An aromatic side chain, a phenylalanine on a β-strand, sits at the centre of this site on a DUF642 domain-containing protein from Alphaproteobacteria. The binder is a 93-residue miniprotein. All structures here are models, so every effect on binding is a prediction, not a measurement.

Target sequence: MKKLIVALALSAGIFSASTASAAILVNGSFEATTDPELGNPDWDVFASIPGWTKFDDTAGIEVQRGNIGGSTAYHGLNKVELDSHGTNSNSGMSQTVTLDAGSYEFSFAYLGRNNTVGTNQINYDVVGTTVVGFEDSLRGDGTWTIVKVLFDIAADSTEATVNFWAQGTEDTLGGYIDDVKISAVPLPPAMLLFGAAMVGLGWVGRRRKTSAV

Starting binder: DDRDIVPVSVEFIKDGDEIIAIARVNGREIPIPSTEALSILKALRLTLADAADIVATLISRFDGSKEYELLSIRGAREPDGDIRLDARFRELD

The two are predicted to dock like this:
Amino acid sequence: MKKLIVALALSAGIFSASTASAAILVNGSFEATTDPELGNPDWDVFASIPGWTKFDDTAGIEVQRGNIGGSTAYHGLNKVELDSHGTNSNSGMSQTVTLDAGSYEFSFAYLGRNNTVGTNQINYDVVGTTVVGFEDSLRGDGTWTIVKVLFDIAADSTEATVNFWAQGTEDTLGGYIDDVKISAVPLPPAMLLFGAAMVGLGWVGRRRKTSAV
Amino acid sequence: DDRDIVPVSVEFIKDGDEIIAIARVNGREIPIPSTEALSILKALRLTLADAADIVATLISRFDGSKEYELLSIRGAREPDGDIRLDARFRELD
């Protein structure tokens, strides 16, 4: 059996102790909406939802449920499309959080919409950190891609602003995001840290001068 | 899908006043001279498809003039400030 074993494995999974780190980002899976009833059968566009505010002069945050665009959400019921329905359809959204000094992982799920060439690009950054990037799947195949980016915060009480925005053809059909997280990264076990330190001291000291970044 | 998917990564490295790049195709390194590295970076500012076409042309020179269809591309700034692209192509007959 049993479902108990699964529950015990979840509680025993100390590396998944990111469940104990309460969500640093609010509403990263987009399950909360300003209006719990979507204005259309499985979608609506919002100027804001809990934790997220659209960019000025963009159509807004399009929340979708069900199988819109040929795919279901990566996590929960809802996913977001930022080439959203409305004028200036290449939309963006942001959330600002405060982070203490430490190491973190920024992550999210990305999906390109099927049959939408040249319009699936989603850009992201976390202002206040080194996180900058983009995802573009020119032909969606129904497969979510998980983006994970490590970053460090040097000082306590540092503001970090997460931004996502669509780019490309403004046709209200674009890429999706879901399950956005910032998680604190725990220190590796002492054995791994010790081994890495020994290798780093030996090889990094000899090789770091080739990459000053 | 019966066709091979070819993952390609391109790392742009600042070397003094020059920018060079190294592509990796199935673990093989393909050095990209400064002029072509700049062409890829310039194309990225216009469209991702143009950048991918330059990359596909470069790898086809090494692989016997095969043709490629871009499936996906992503880019990120690494913590050290270097830029990395990751693309997936479908090899065409």
């Amino acid at each position: 059996m049993k479902k108990l074993i699964v529950a015990l494995a979840l509680s025993a999974g100390i590396f998944s102790a990111s469940t104990a780190s309460a969500a640093i980002l609010v509403n990263g899976s987009f399950e909360a909406t300003t209006d719990p009833e979507l204005g259309n059968p499985d979608w609506d566009v919002f100027a804001s939802i809990p934790g997220w505010t659209k960019f000025d002069d963009t159509a807004g945050i399009e929340v979708q449920r069900g199988n819109i665009g040929g795919s279901t959400a990566y996590h929960g019921l809802n996913k977001v499309e930022l080439d959203s329905h409305g004028t200036n359809s290449n939309s963006g959204m942001s959330q600002t959080v405060t982070l203490d000094a430490g190491s973190y992982e920024f992550s999210f799920a990305y999906l390109g919409r099927n049959n939408t060439v040249g319009t699936n690009q989603i850009n992201y950054d976390v202002v206040g950190t080194t996180v900058v990037g983009f995802e573009d799947s020119l032909r969606g195949d129904g497969t979510w891609t998980i983006v994970k980016v490590l970053f460090d915060i040097a000082a306590d009480s540092t503001e970090a602003t997460v931004n996502f925005w669509a780019q490309g053809t403004e046709d209200t059909l674009g890429g999706y995001i879901d399950d956005v997280k910032i998680s604190a990264v725990p220190l590796p076990p002492a054995m791994l840290l010790f081994g890495a330190a020994m290798v780093g001291l030996g090889w990094v000291g000899r090789r770091r001068k080739t990459s000053a970044v | 899908d019966d066709r091979d998917i070819v993952p390609v990564s391109v790392e742009f490295i600042k070397d003094g006043d020059e920018i060079i790049a190294i592509a990796r195709v199935n673990g093989r390194e393909i050095p990209i001279p400064s002029t072509e590295a700049l062409s890829i970076l310039k194309a990225l500012r216009l469209t991702l498809a143009d950048a991918a076409d330059i990359v596909a042309t470069l790898i086809s020179r090494f692989d016997g003039s095969k043709e490629y269809e871009l499936l996906s591309i992503r880019g990120a700034r690494e913590p050290d400030g270097d830029i990395r692209l990751d693309a997936r192509f479908r090899e065409l007959d």

That phenylalanine is the target's Phe134, and the binder's Leu48, Ile73 and Leu85 gather around it. The binder's third strand pairs with the target as in a β-sheet: Leu71, Ile73, Gly75 and Arg77 make backbone hydrogen bonds to target Leu138, Asp136, Phe134 and Val132, respectively. Salt bridges join binder Glu69 to target Arg139, and binder Arg74 to target Glu135. Each variant is made from the running best, initially this design.

## Variant 1: I73F

I73F ranks worse than the start. On binder strand 3, Ile73 rests against target Phe134 while its backbone bonds to Asp136. With phenylalanine, the binder cannot be placed reliably, so there are no new contacts to inspect. A rigid ring may be too bulky beside the paired strands. Ile73 stays.

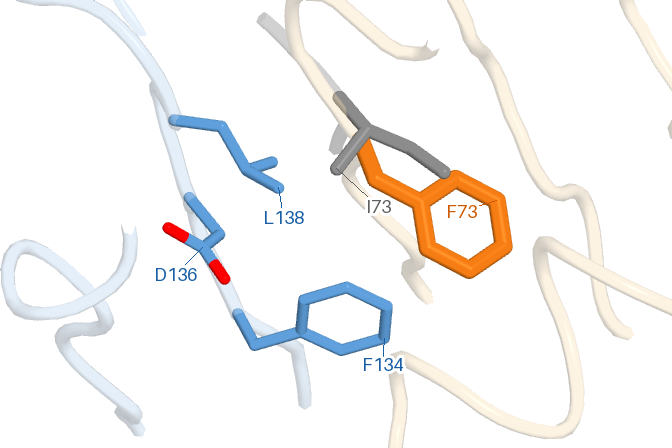
I73F, with the old side chain in gray, the new one in orange, and target Phe134, Asp136 and Leu138 in blue. Dashes in these pictures mark polar contacts in a single prediction; the description keeps to bonds found in a majority of the models.

## Variant 2: P79R

P79R gives a better predicted binder and becomes the running best. Pro79, further along strand 3, only grazes target Leu150. Arginine lies against that leucine, hydrogen-bonds to target Ser103 and forms a salt bridge with Asp152. Its long hydrocarbon stem and charged tip plausibly suit a greasy patch with an acid beside it. The binder also shifts, bringing its Arg77 against target Thr130 and taking its Leu48 away from target Gln121.

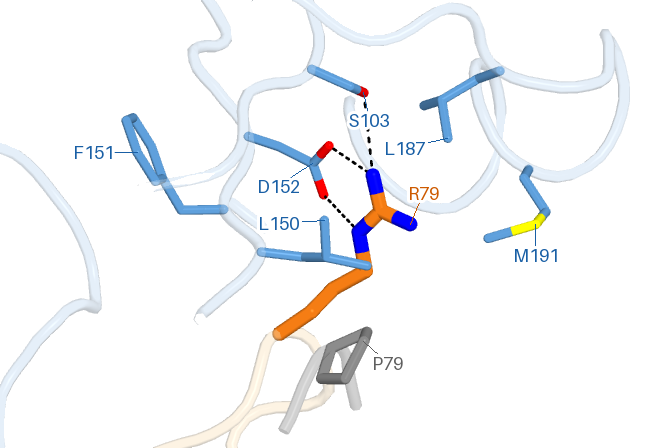
P79R near target Ser103, Leu150 and Asp152, with the old binder superimposed on the new pose.

## Variant 3: A76V

With A76V, the ranking is essentially unchanged. Ala76 on strand 3 only brushes target Tyr124, Val132 and Gly133. Valine reaches target Val149, and in the adjusted pose binder Arg77 hydrogen-bonds to the backbone of target Thr130. Added contacts do not always make a better design, and the mutation is dropped.

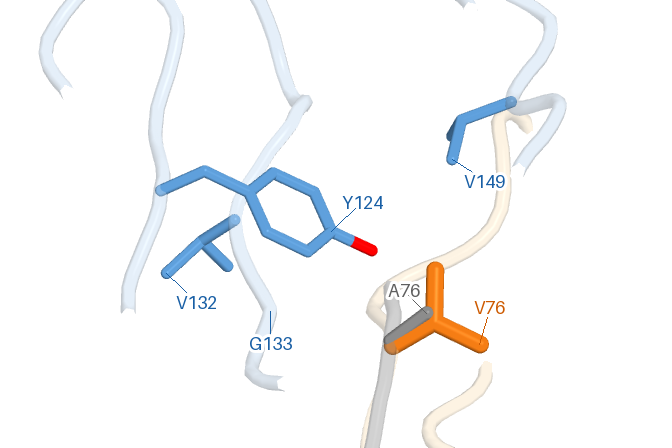
A76V among target Tyr124, Val132, Gly133 and Val149.

## Variant 4: E11W, E69K, R79V

Together, E11W, E69K and R79V rank far worse and are discarded. No dependable model of the complex emerges, so we must reason from the old contacts. Glu11 on strand 1 has no regular target partner. E69K puts a positive charge where glutamate paired with target Arg139, and R79V removes the group that bonded to target Ser103 and Asp152. Either could hurt, but the three effects cannot be separated.

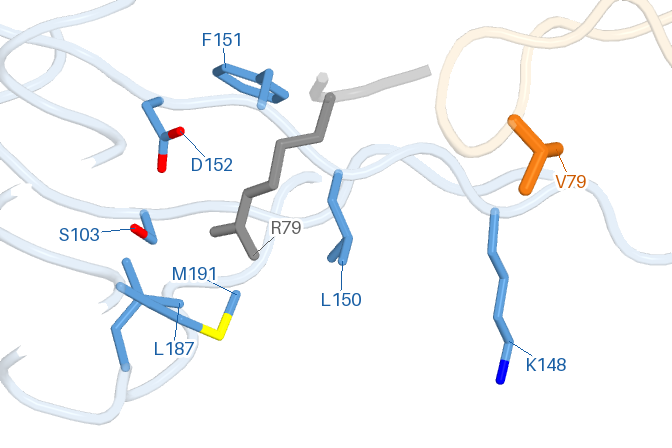
R79V near target Ser103, Leu150 and Asp152, with the variant superimposed on the earlier design's pose.

## Variant 5: I22S

I22S leaves the modelled interaction about as strong as before. Neither isoleucine nor serine at this strand 2 position keeps in contact with the target, although the pose moves. Ile22 is retained.

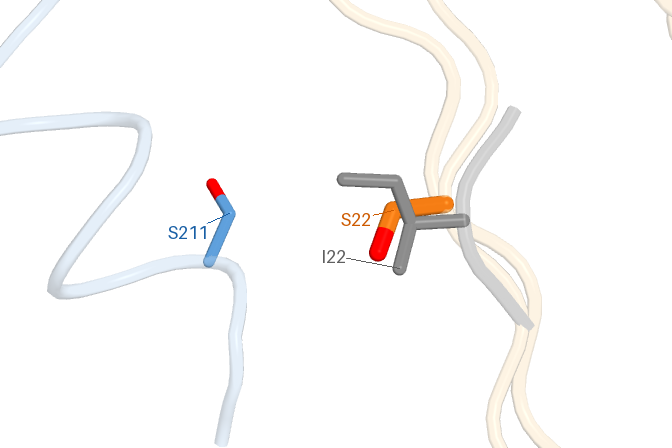
I22S and target Ser211, with the old binder overlaid on the new pose.

## Variant 6: L38K, L44D, D86E

With L38K, L44D and D86E, the modelled interface improves greatly, and all three enter the running best. Binder positions 38, on helix 1, and 86, on strand 4, make no lasting target contact before or after. In a binder loop, Leu44 had been leaning on target Phe134, a contact that aspartate gives up. The pose shifts, and binder Leu48 regains target Gln121.

These contacts do not explain so large a gain. Replacing two leucines with charged residues may favor a different seating of the binder, but no single mutation can take the credit.

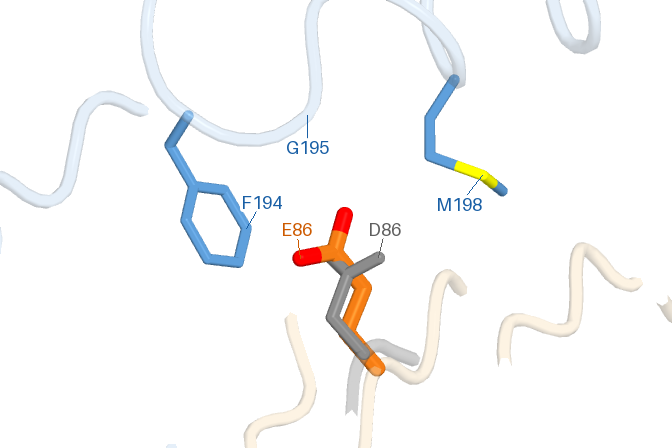
D86E, shown with target Phe194, Gly195 and Met198.

## Variant 7: E11L, A76F, R79W

The combination of E11L, A76F and R79W ranks level with the running best and is not kept. Binder position 11 still has no settled partner, and Phe76, despite its size, only skims target Tyr124, Val132 and Gly133. Trp79 keeps the contact with target Leu150 but loses arginine's bonds to Ser103 and Asp152. A broad ring on Leu150 may make up for those polar bonds, unless the other mutations are masking a loss.

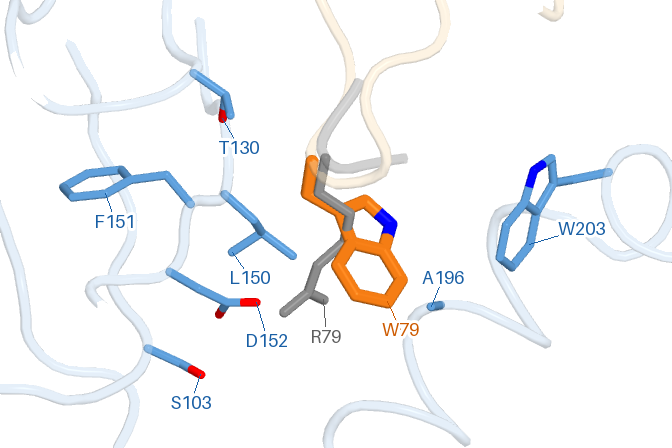
R79W beside target Ser103, Thr130, Leu150 and Asp152.

## Variant 8: I73M

I73M is neither superior nor inferior by the score. Methionine preserves both the side-chain contact with target Phe134 and the backbone bond to Asp136, while binder Leu71 gains a backbone bond to target Arg139. Compare the earlier phenylalanine: this spot seems to accept a flexible hydrophobic chain more readily than a ring. The running best keeps isoleucine.

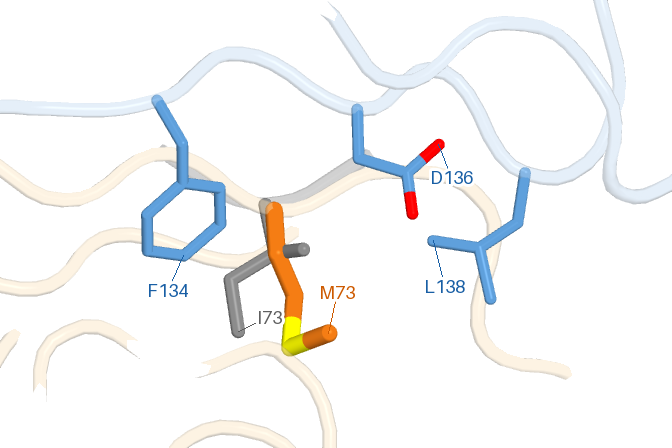
I73M next to target Phe134, Asp136 and Leu138.

## Variant 9: I13S

I13S makes no appreciable difference to the ranking. The binder repositions, but this strand 1 residue has no persistent hold on the target as either isoleucine or serine. The mutation is set aside.

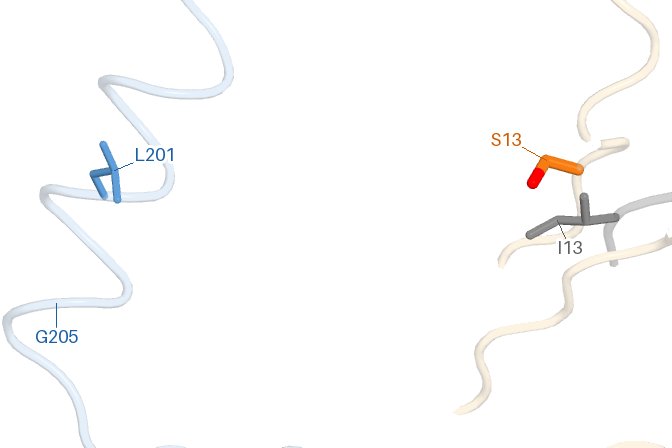
I13S, shown with target Leu201 and Gly205.

## Variant 10: L48S

The modelled interaction gets stronger with L48S, which joins the running best. Leu48, on binder helix 2, lies against target Gln121, Phe134 and Asp136, a partly polar setting for a greasy side chain. Serine still touches Phe134 and adds a hydrogen bond to Asp136. Giving that aspartate a polar partner is a likely reason for the gain. The pose also changes, adding the backbone bond between binder Leu71 and target Arg139, though that bond brought no evident benefit with I73M.

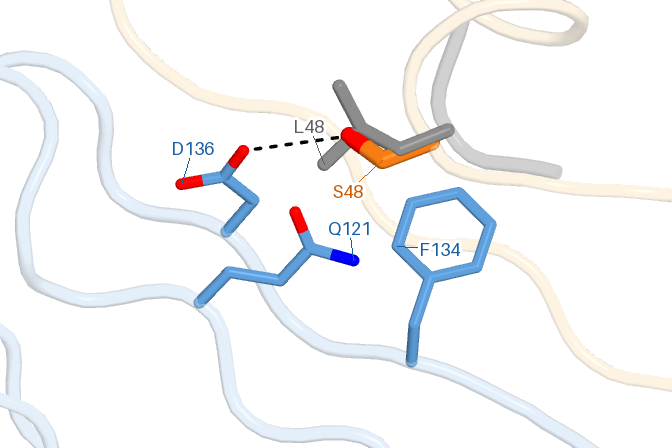
L48S with target Gln121, Phe134 and Asp136.

## Variant 11: R24Q, E69Q, R77M

R24Q, E69Q and R77M yield a comparable predicted binder, so the running best stands. Position 24 on strand 2 engages the target in neither form. Gln69 stays against target Arg139, with a hydrogen bond replacing the salt bridge. Met77 loses arginine's hydrogen bond to the backbone of target Thr130 but keeps its packing and backbone bond with Val132. Binder Ser48 also gains a hydrogen bond to target Gln121. In this combination, the charges at 69 and 77 appear dispensable.

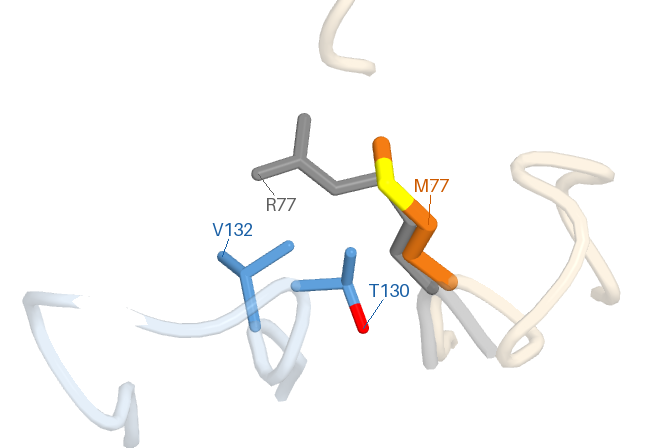
R77M beside target Thr130 and Val132.

## Variant 12: S72A

After S72A, the modelled interface is about as good as before. Although position 72 belongs to the pairing strand, serine and alanine alike make only glancing contact with target Asp136, Ser137 and Leu138. The hydroxyl seems to contribute little, and Ser72 remains.

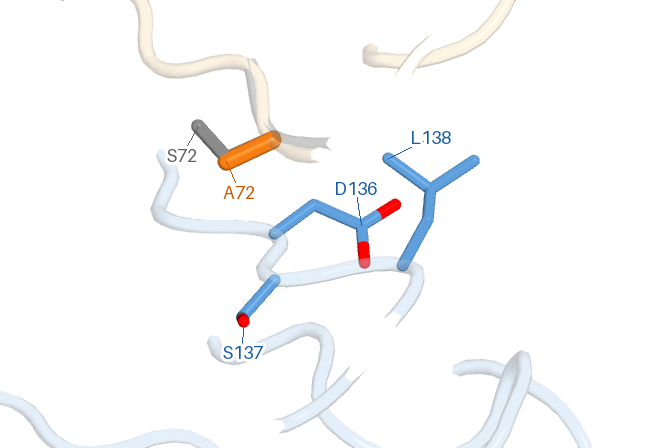
S72A opposite target Asp136, Ser137 and Leu138.

## Variant 13: I13W, R77I, R79D

With I13W, R77I and R79D, the modelled interface deteriorates sharply, and none is carried forward. Trp13 meets target Arg206, where isoleucine had only brushed Lys209. Ile77 holds on to target Val132 but loses the bond to Thr130. Asp79 gives up the salt bridge to target Asp152 and scarcely reaches Leu150 or Thr130. As the binder shifts, its Ser48 settles against target Gln121 and Asp136, and its Leu71 loses the backbone bond to Arg139.

R79D is the natural suspect, since it sacrifices packing and brings a negative charge toward Asp152, but this variant does not isolate it.

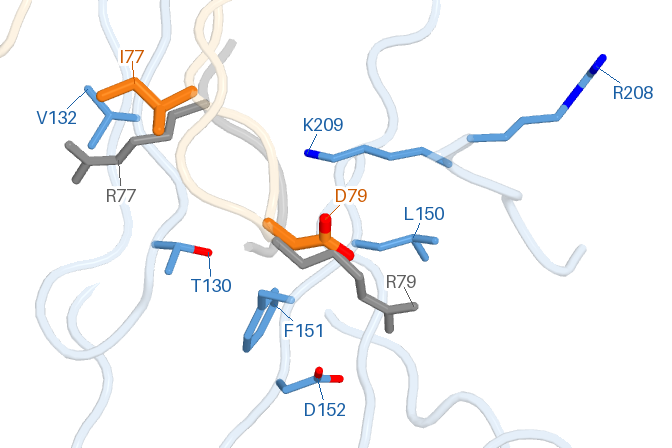
R79D and R77I with target Thr130, Val132, Leu150 and Asp152.

## Variant 14: A76V

A76V, now made on the updated running best, again ranks about the same. Valine turns alanine's faint contacts into firmer packing with target Val149, yet the extra bulk offers no clear advantage in either background. Ala76 stays.

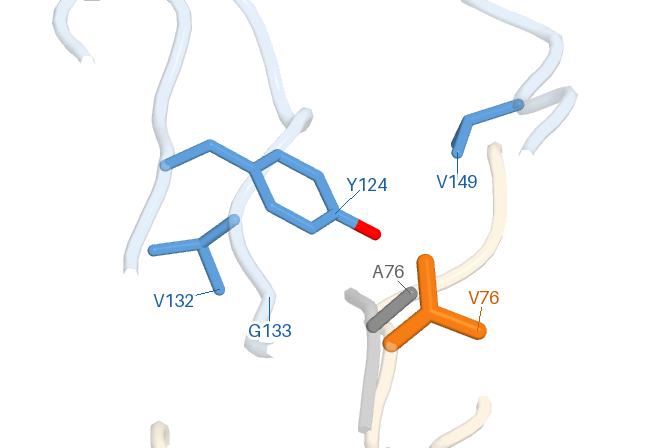
A76V with target Tyr124, Val132, Gly133 and Val149.

## Variant 15: R74Y

R74Y produces a poorer predicted binder and is rejected. On strand 3, Arg74 both lies along target Glu135 and forms a salt bridge with it. Tyrosine keeps the packing but carries no positive charge, which suggests that the charge pair itself matters here.

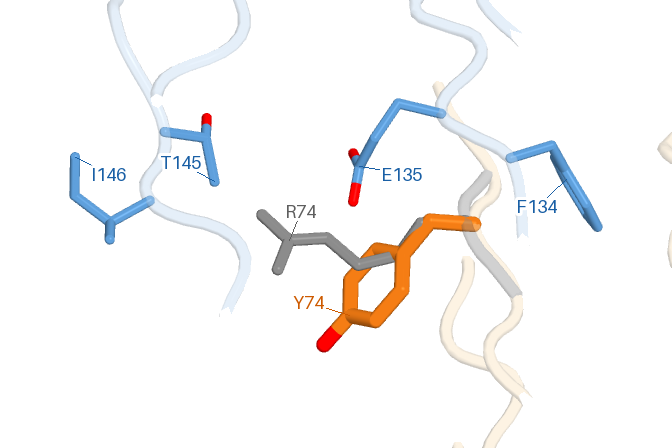
R74Y near target Phe134, Glu135, Thr145 and Ile146.

## The resulting design

The overall best is variant 10, which carries L38K, L44D, L48S, P79R and D86E. It ranks far better than the start, and its interface is predicted with confidence.

Final binder: DDRDIVPVSVEFIKDGDEIIAIARVNGREIPIPSTEAKSILKADRLTSADAADIVATLISRFDGSKEYELLSIRGARERDGDIRLEARFRELD

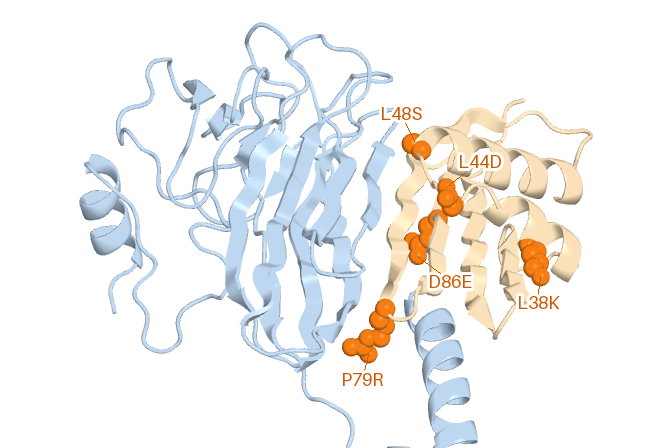
The final complex, with the target in pale blue, the binder in pale orange, and side chains that differ from the start as orange spheres.

## What this target wants

The predictions favor a binder strand paired with target Val132 through Arg139, using the backbones of binder positions 71, 73, 75 and 77. Binder Ser48, Ala51 and Ile73 surround target Phe134, and binder Leu70 covers target Leu138. Position 73 suits isoleucine or methionine, while 48 does better with a small hydrogen-bonding partner for target Asp136 than with leucine.

Arginine is favored at binder position 74, opposite target Glu135, and at 79, where it spans target Leu150 and Asp152. Tryptophan at 79, glutamine at 69 and methionine at 77 are tolerated in the combinations tried. The binder's Lys38, Asp44 and Glu86 are favored as a set, for reasons the contacts leave open.

The models argue against phenylalanine at 73 and losing the charge at 74. Short side chains at 79, especially acidic ones, and lysine at 69 also look risky, although that evidence comes mostly from combined mutations.